# Mutating a nanobody against a Paenibacillus AIG2-like protein

The target is a gamma-glutamylcyclotransferase AIG2-like domain-containing protein from Paenibacillus, possibly just one domain of it.

Target sequence: MNVFVYGVVSLNHQDNPFISRHSQLLSDEAWVRGVLYDTGLGFPALTSGEDKVSGKLLAMGDVAFETVSELASNFNRMNPPYRFELKSVQVFVGAVTYEAFAYMYSSGHGLLRIESGIWL

Starting nanobody: QVQLVESGGGLVQAGGSLRLSCAASGFSVSNAYMHWYRQAPGKEREWVAAIALLSGKTHYADSVKGRFTISRDNAKNTVYLQMNSLKPEDTAVYYCNVELYKGPFYSDEYWGQGTQVTVSA

The two are predicted to dock like this:
């Protein structure tokens, strides 16, 4: 499954080594249209919108995808009203576009917008 | 403070069994994934098994499927690796590791000091 990742994609795999070890990196210079927010919880959230949000494109193996799905479910249960939902996105890699998925918030209400579109 | 202490390593003959333990403290189980890794001399550290502490869901490297079982006892804050049908190629230092997830993709990672497992022919 192709997944766009934006919160764990510093330039190295140290921020989430297990998921990275069970995925194939398709591009480390990918982007989507959306808006990036700081959740204030130590990680970002992506919403729909027109900014350029930078990240990576992964081909997630079954182990990685199951792990991410469980983590998203646990997070959503513990942190209403904000919910990560898996949504189809168009991902840009140079002049090429890919159909993929991303975990996104429904709204950035009350959160700080990251205008650069880059989570450091 | 997160603390991980491995035990149960030792010398065993091929075909034998060992049970490793990792005593863990200083974190919530809600978003904790615990792992066993191993490193043989002159080789890179390799992932062996994983368990989600909350759900008990498990994953295994292909090289150990059917021989190794990861389990947890949340009441004792301990994770186990039951190793059966051991082979000389299983000889390594075994490390306990925890990832504490803050969201679906972001974690802090902590390591134990390791325990030696030696499998003689």
């Amino acid at each position: 499954m192709n997944v766009f990742v934006y919160g764990v994609v510093s330039l190295n795999h140290q921020d989430n080594p297990f998921i990275s070890r069970h995925s194939q990196l398709l591009s480390d210079e990918a982007w989507v249209r959306g808006v990036l927010y700081d959740t204030g919880l130590g990680f970002p959230a992506l919403t729909s919108g027109e900014d350029k949000v930078s990240g990576k494109l992964l081909a997630m193996g079954d182990v990685a995808f199951e792990t991410v799905s469980e983590l998203a479910s646990n997070f959503n249960r513990m942190n209403p009203p904000y919910r990560f939902e898996l949504k189809s996105v168009q991902v840009f890699v140079g002049a090429v576009t890919y159909e993929a998925f991303a975990y996104m918030y429904s709204s950035g209400h009350g959160l700080l917008r990251i205008e650069s579109g880059i989570w450091l | 403070q997160v603390q991980l202490v491995e035990s149960g390593g030792g010398l065993v003959q091929a075909g034998g069994s060992l049970r490793l333990s990792c005593a863990a403290s200083g974190f919530s189980v809600s978003n904790a994934y615990m792992h066993w890794y191993r490193q043989a001399p002159g080789k890179e550290r390799e992932w062996v098994a994983a368990i989600a502490l909350l759900s008990g869901k498990t994953h295994y490297a292909d090289s150990v499927k059917g021989r190794f079982t990861i389990s947890r006892d949340n009441a004792k804050n301990t994770v186990y690796l039951q190793m059966n049908s051991l082979k000389p190629e299983d000889t390594a230092v075994y490390y306990c590791n925890v990832e504490l997830y803050k969201g679906p993709f972001y974690s802090d990672e902590y390591w134990g000091q390791g325990t030696q497992v030696t499998v003689s022919a």

Residues are numbered sequentially along each chain, without an antibody numbering scheme. All structures and outcomes here are computed, and none is measured in the laboratory.

The target's site combines helical residues (Pro17, Phe18, Arg21 and several from Val63 to Phe75), strand residues (Val5, Met60, Tyr103) and loop residues (Asn16, Phe43, Phe84). The nanobody meets it with its framework and all three binding loops: CDR1, CDR2 and CDR3. Each mutant is built on, and compared with, the best design so far, called the incumbent.

## Tyr106 to Val

What happens when CDR3's Tyr106 becomes valine?

Result: The modelled interface is about as good as before, so the incumbent stays. Tyrosine packs against the target's Val8 and Phe43, while the smaller valine reaches only Phe43. The ring appears dispensable in this starting design.

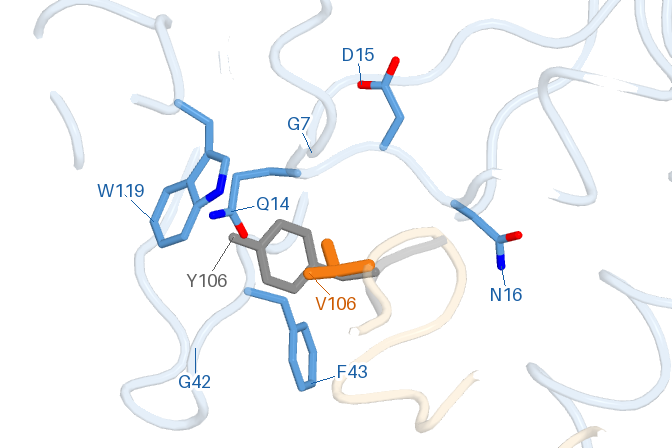
Tyr106 to Val near the target's Asn16, Phe43 and Trp119, with the old side chain gray, the new one orange and target residues blue. Here and below, any dashes link polar atoms that lie close in one sampled model; the text counts only contacts that most of the models share.

## Tyr33 to Glu

How does glutamate fare in place of CDR1's Tyr33?

Result: The mutant is predicted to bind far worse and is dropped. Tyrosine lies against the target's Thr67 and Leu71 and hydrogen-bonds to Glu70; the mutant cannot be placed reliably. A negative charge probably suits neither the nonpolar surface nor the acidic neighbor.

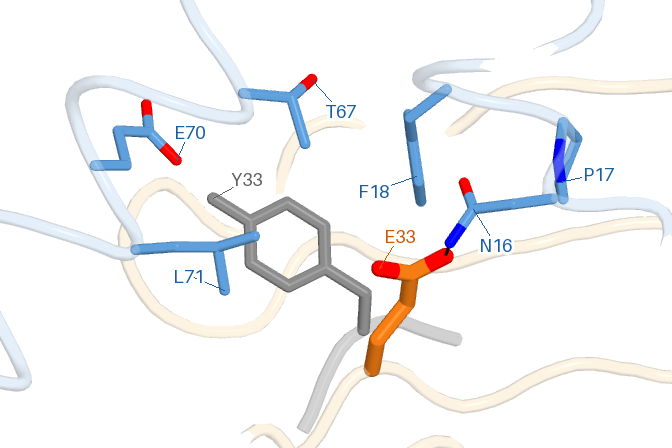
Tyr33 to Glu with the target's Phe18, Thr67, Glu70 and Leu71.

## Tyr33 to Ile and Gly103 to Ser

What follows from isoleucine at 33 together with serine at 103 in CDR3?

Result: The modelled interface improves, making this the incumbent. Ile33 trades tyrosine's contacts for the target's Phe18, a natural partner for a hydrocarbon side chain. Ser103 rests on the target's Phe43, which glycine only grazes, and the nanobody's Ser107 gains a backbone hydrogen bond to the target's Asn16. Either mutation could be responsible.

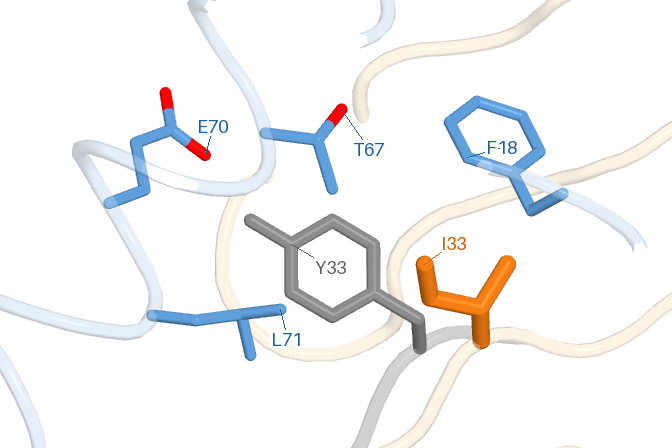
Tyr33 to Ile with the target's Phe18, Thr67, Glu70 and Leu71.

## Leu54 to Arg

What does arginine do at CDR2's Leu54?

Result: Predicted binding falls sharply, and the incumbent stands. Leucine merely brushes the target's Asn74, and the mutant has no dependable pose. So faint a contact does not explain the loss, though repulsion from the target's nearby Arg77 is possible.

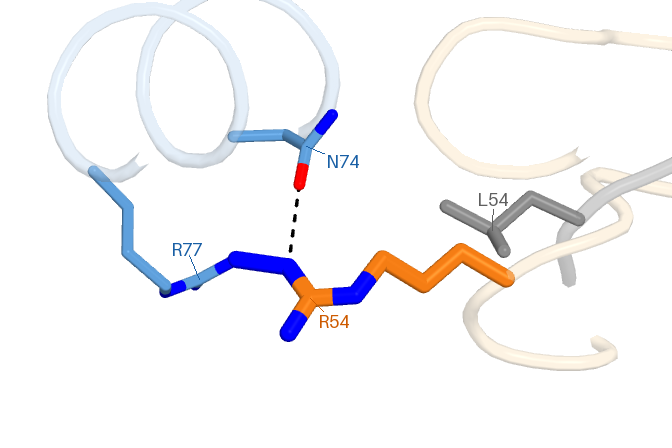
Leu54 to Arg with the target's Asn74 and Arg77.

## Tyr101 to Trp and Phe105 to Met

How does CDR3 respond to tryptophan at 101 and methionine at 105?

Result: The modelled interface deteriorates badly, and neither mutation is kept. Tyr101 lies against the target's Asn16, Ile19 and Leu71, while Phe105 occupies a hydrophobic pocket formed by the target's Val3, Val5, Met60, Val68 and Tyr103. The mutant's placement is uncertain. The larger tryptophan may crowd its neighbors, or flexible methionine may fit loosely.

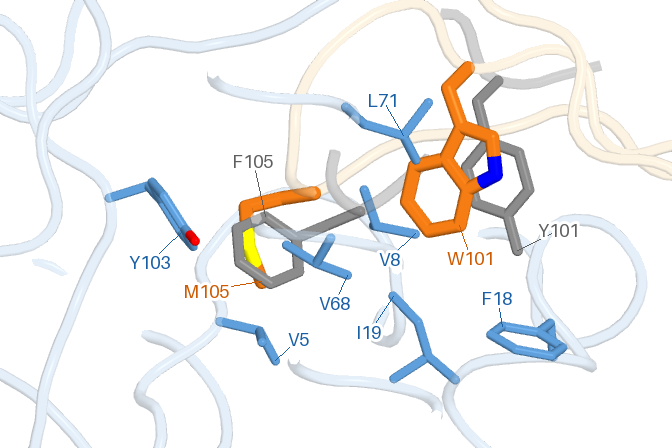
Tyr101 to Trp and Phe105 to Met with the target's Val5, Ile19, Val68, Leu71 and Tyr103.

## Pro104 to Arg

What is the effect of arginine at CDR3's Pro104?

Result: This mutant is predicted to bind much worse and is set aside. Proline nestles against the target's Ala72, Phe75 and Phe84, whereas arginine yields no trustworthy pose. A long, charged side chain probably suits this nonpolar patch poorly, and the loop also loses proline's rigidity.

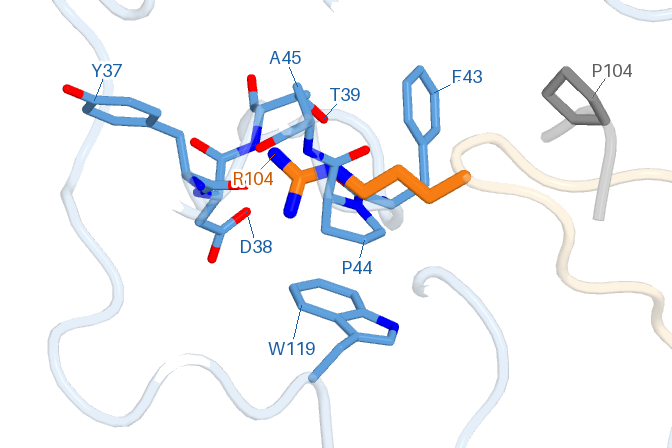
Pro104 to Arg, laid onto the earlier design's pose, with the target's Tyr37, Phe43, Pro44 and Trp119.

## Glu99 to His and Lys102 to Trp

What comes of histidine at 99 and tryptophan at 102, both in CDR3?

Result: A large deterioration in the modelled interface leaves the incumbent in place. Glu99 touches the target's Pro17 and hydrogen-bonds to the Phe18 backbone; Lys102 only skims the target's Phe43 and Phe75. No reliable complex emerges for the mutant. Losing glutamate's bond or adding tryptophan's bulk could each be the cause.

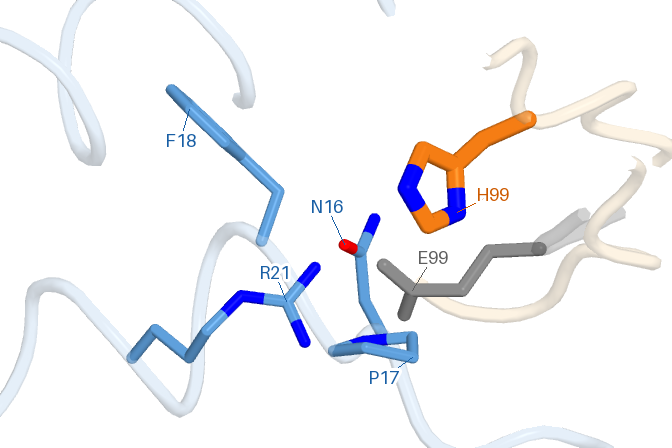
Glu99 to His with the target's Asn16, Pro17, Phe18 and Arg21.

## Ser30 to Asp and Tyr106 to Pro

How does aspartate at 30 in CDR1 combine with proline at 106?

Result: The pair is predicted to bind far worse and is discarded. Asp30 keeps serine's backbone hydrogen bond to the target's Asn74 and adds contact with Met78. Pro106, like tyrosine in the incumbent, has only glancing contacts. These changes leave the drop unexplained, although proline might distort CDR3.

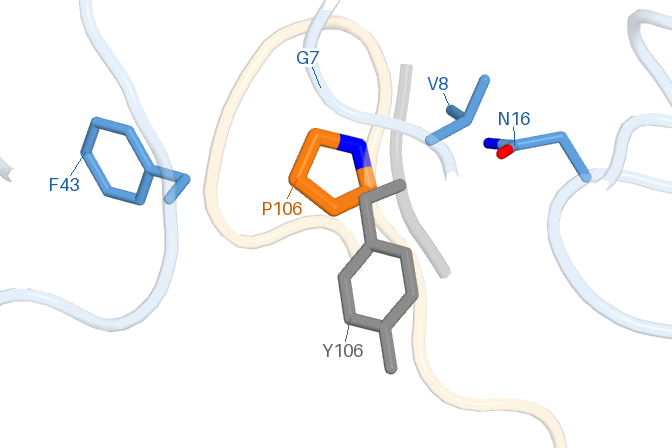
Tyr106 to Pro with the target's Gly7, Val8, Asn16 and Phe43.

## Tyr101 to Trp and Pro104 to Arg

What happens when these two CDR3 mutations are paired?

Result: The modelled interface deteriorates severely, and the incumbent remains. With no convincing pose, neither Tyr101's contacts (the target's Asn16, Ile19 and Leu71) nor Pro104's have an identifiable replacement. Arg104 causes a large loss alone, so this says little about Trp101.

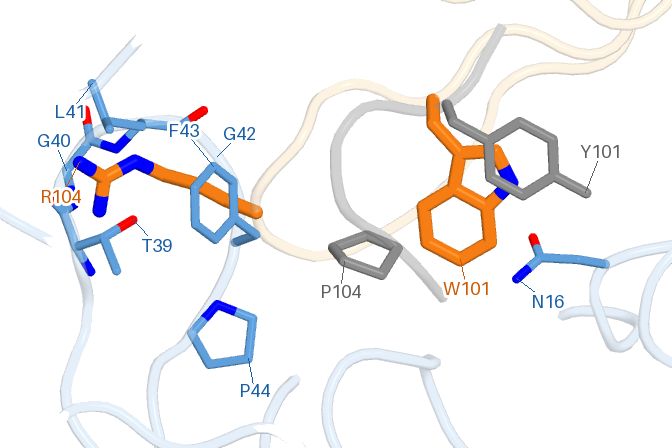
Tyr101 to Trp and Pro104 to Arg, laid onto the earlier design's pose, with the target's Asn16, Leu41, Phe43 and Pro44.

## Glu99 to Leu

How does leucine behave in place of Glu99?

Result: The mutant is predicted to bind worse and is not kept. Leucine packs against the target's Phe18, but its side chain cannot hydrogen-bond to that residue's backbone as glutamate does. The pose shifts, and the nanobody's Lys57 loses its salt bridge to the target's Glu66. Glutamate's bond may help hold the nanobody in position.

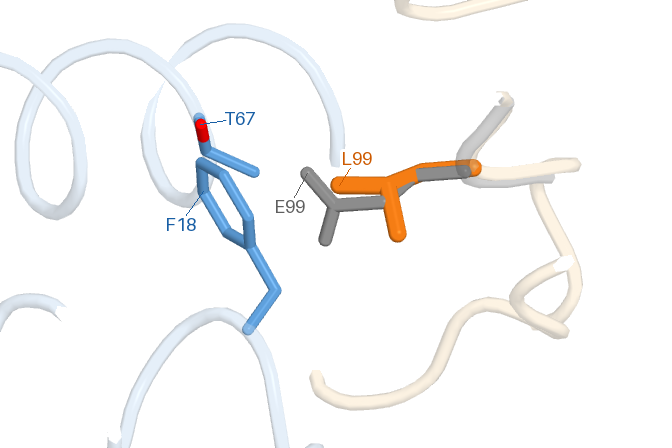
Glu99 to Leu, with the old binder laid onto the new pose, beside the target's Phe18 and Thr67.

## Ser107 to His and Glu109 to Met

What do histidine at 107 and methionine at 109 do in CDR3?

Result: Predicted binding is essentially unchanged, so the incumbent holds. Ser107 bonds through its backbone to the target's Asn16; histidine hydrogen-bonds to both Asn16 and the Asp15 backbone. Met109 touches the target's Pro17, as glutamate does. Gains may be offset by the hydrogen bonds that the nanobody's Tyr37 and Phe105 lose.

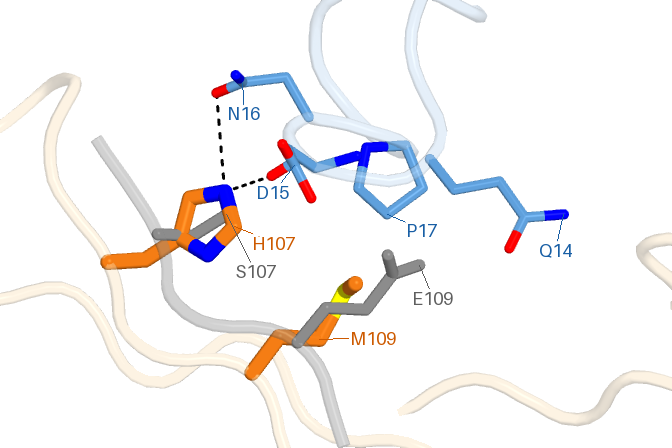
Ser107 to His and Glu109 to Met with the target's Gln14, Asp15, Asn16 and Pro17.

## Ser28 to Asn and Phe105 to Leu

What follows from asparagine at 28 in CDR1 with leucine at 105?

Result: The mutant is predicted to bind better and becomes the incumbent. Neither residue at 28 touches the target consistently. Leu105 gives up the target's Val3 and Met60 but keeps Val5, Val68, Tyr103 and the backbone bond to Asn16. The nanobody's Asn31 gains a hydrogen bond to the target's Asn74. Compact leucine may sit more comfortably in the pocket, though its effect is not isolated.

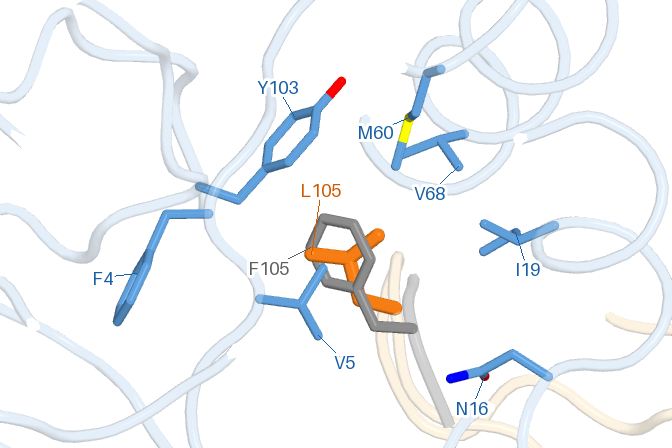
Phe105 to Leu with the target's Val5, Asn16, Met60, Val68 and Tyr103.

## His59 to Tyr and Lys102 to Thr

How does tyrosine at 59 in CDR2 fare alongside threonine at 102?

Result: The modelled interface deteriorates, and both mutations are dropped. Tyr59 keeps histidine's contacts with the target's Phe18 and Val63. Threonine hardly reaches the target's Phe43, against which lysine's long chain now packs, and the nanobody's Lys57 loses a salt bridge to the target's Glu70. Shortening 102 may matter, but the blame cannot be divided.

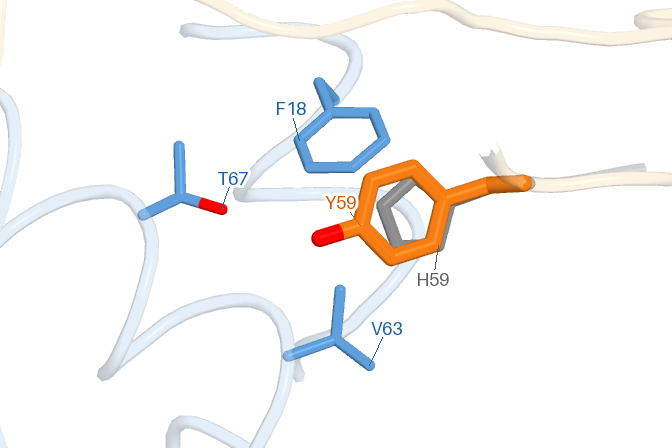
His59 to Tyr with the target's Phe18, Val63 and Thr67.

## Tyr106 to Phe

What does removing the hydroxyl from Tyr106 do?

Result: The modelled interface improves, giving a new incumbent. Both rings pack against the target's Phe43, so the contacts do not explain the gain. Perhaps the hydroxyl is awkward in these largely nonpolar surroundings. Valine's neutral outcome in the starting design could then reflect shedding both an unhelpful hydroxyl and a useful ring.

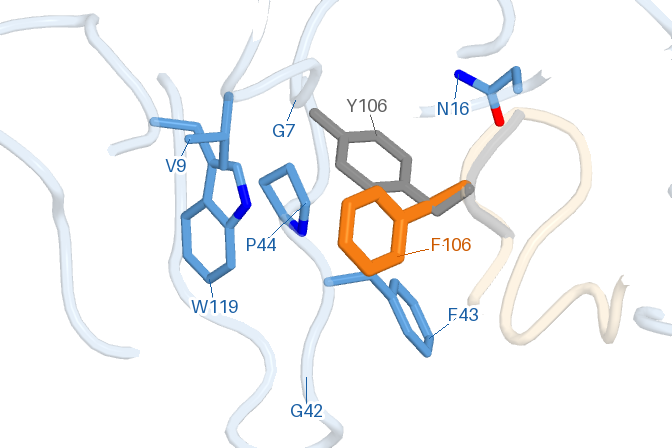
Tyr106 to Phe with the target's Gly7, Phe43, Pro44 and Trp119.

## Ser55 to Ile and Pro104 to Ser

What comes of isoleucine at 55 in CDR2 and serine at 104?

Result: Predicted binding is far worse, so the incumbent stays. Ile55 presses on the target's Glu70, which serine scarcely touches, and the nanobody's Lys57 loses its salt bridge there. Ser104 meets the target's Tyr6 instead of proline's Ala72, Phe75 and Phe84, while the nanobody's Leu105 loses its backbone bond. Along with Arg104, this suggests proline matters, though Ile55 may contribute.

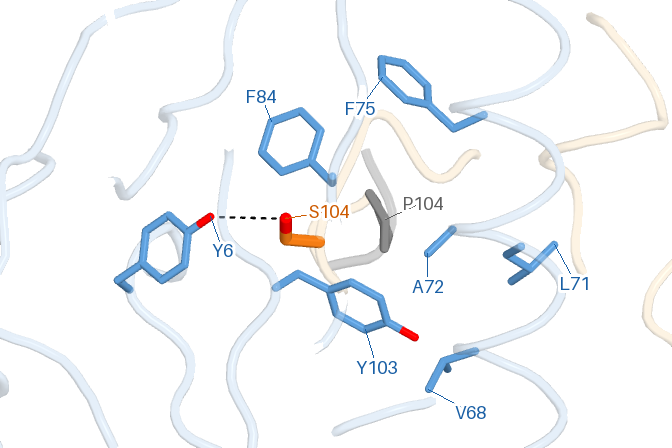
Pro104 to Ser with the target's Tyr6, Ala72, Phe75 and Phe84.

## Lys102 to Arg and Leu105 to Tyr

How does CDR3 respond to arginine at 102 and tyrosine at 105?

Result: The mutant is predicted to bind worse and is set aside. Arg102 exchanges packing on the target's Phe43 for a hydrogen bond to the Gly42 backbone. Tyr105 keeps leucine's contacts, adds the target's Val3, Tyr6 and Tyr103, and bonds to the Tyr103 backbone. However, the nanobody's Phe106 also leaves Phe43. Lost packing there may outweigh the additions, with either mutation responsible.

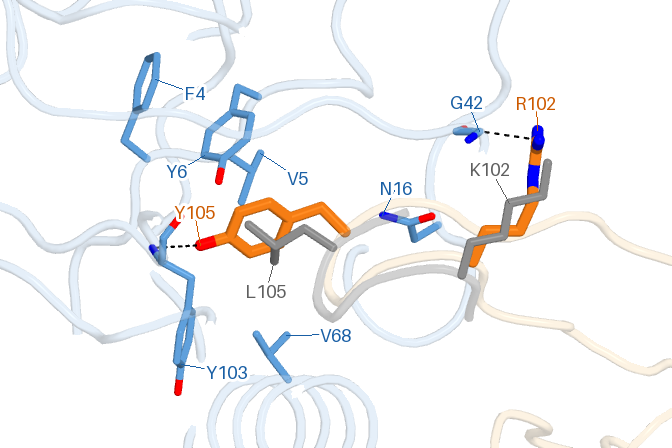
Lys102 to Arg and Leu105 to Tyr with the target's Val5, Tyr6, Gly42, Val68 and Tyr103.

## His35 to Thr

What is the effect of threonine at CDR1's His35?

Result: The modelled interface improves, and this mutant becomes the incumbent. Histidine packs against the target's Phe18, while threonine only grazes Arg21. The gains lie elsewhere: the nanobody's Leu54 meets the target's Glu70 and Asn74, and its Tyr101 meets the target's Asn16. A smaller side chain may let the surrounding loops settle closer.

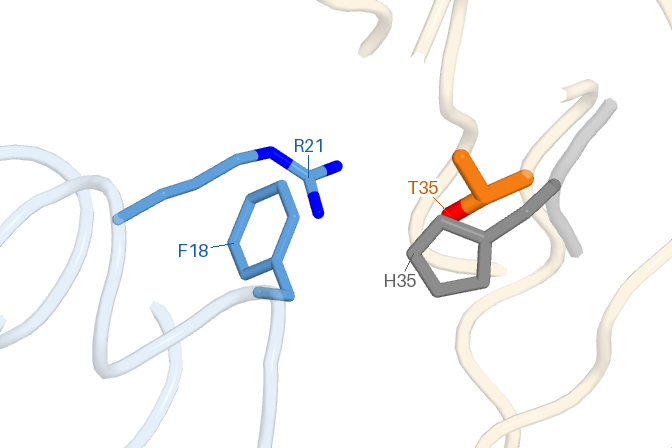
His35 to Thr with the target's Phe18 and Arg21.

## The final design

The best design carries Ser28 to Asn, Tyr33 to Ile, His35 to Thr, Gly103 to Ser, Phe105 to Leu and Tyr106 to Phe. It is predicted to bind far better than the starting nanobody, with a confidently modelled interface.

Final sequence: QVQLVESGGGLVQAGGSLRLSCAASGFNVSNAIMTWYRQAPGKEREWVAAIALLSGKTHYADSVKGRFTISRDNAKNTVYLQMNSLKPEDTAVYYCNVELYKSPLFSDEYWGQGTQVTVSA

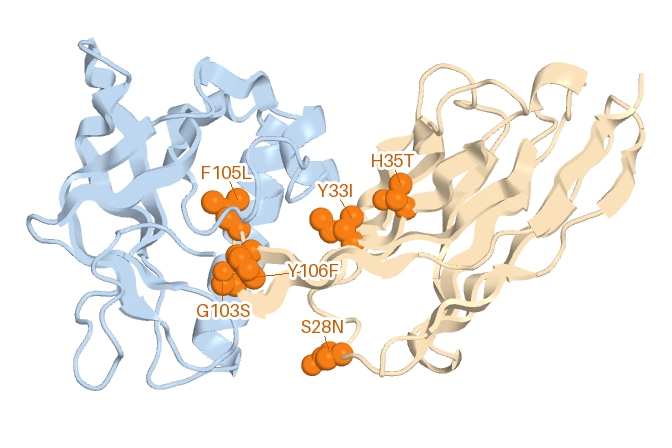
The final complex, with the target pale blue, the nanobody pale orange and side chains that differ from the start as orange spheres.

## What this target wants

The predictions favor a CDR3 with a nonpolar core: proline at 104 against the target's Ala72 and Phe84, leucine at 105 against Val5, Met60 and Val68, and phenylalanine at 106 against Gly7, Phe43, Pro44 and Trp119. The nanobody's Tyr101, Lys102 and Ser103 extend this packing, although none is tested alone.

Hydrogen bonds appear to position that core, from the nanobody's Glu99 to the target's Phe18 backbone and from its Leu105 and Ser107 to the target's Asn16. Outside CDR3, the favored design has hydrophobic Ile33 against the target's Phe18, a small threonine at 35, and Leu54 and Lys57 meeting the target's Glu70.

The predictions most clearly disfavor glutamate at 33, arginine at 54 or 104, and leucine at 99. Evidence against tryptophan at 101 or 102, tyrosine at 105 and proline at 106 comes only from paired mutations. Extra contacts alone are a poor guide, since a side chain that touches more of the target can accompany worse predicted binding.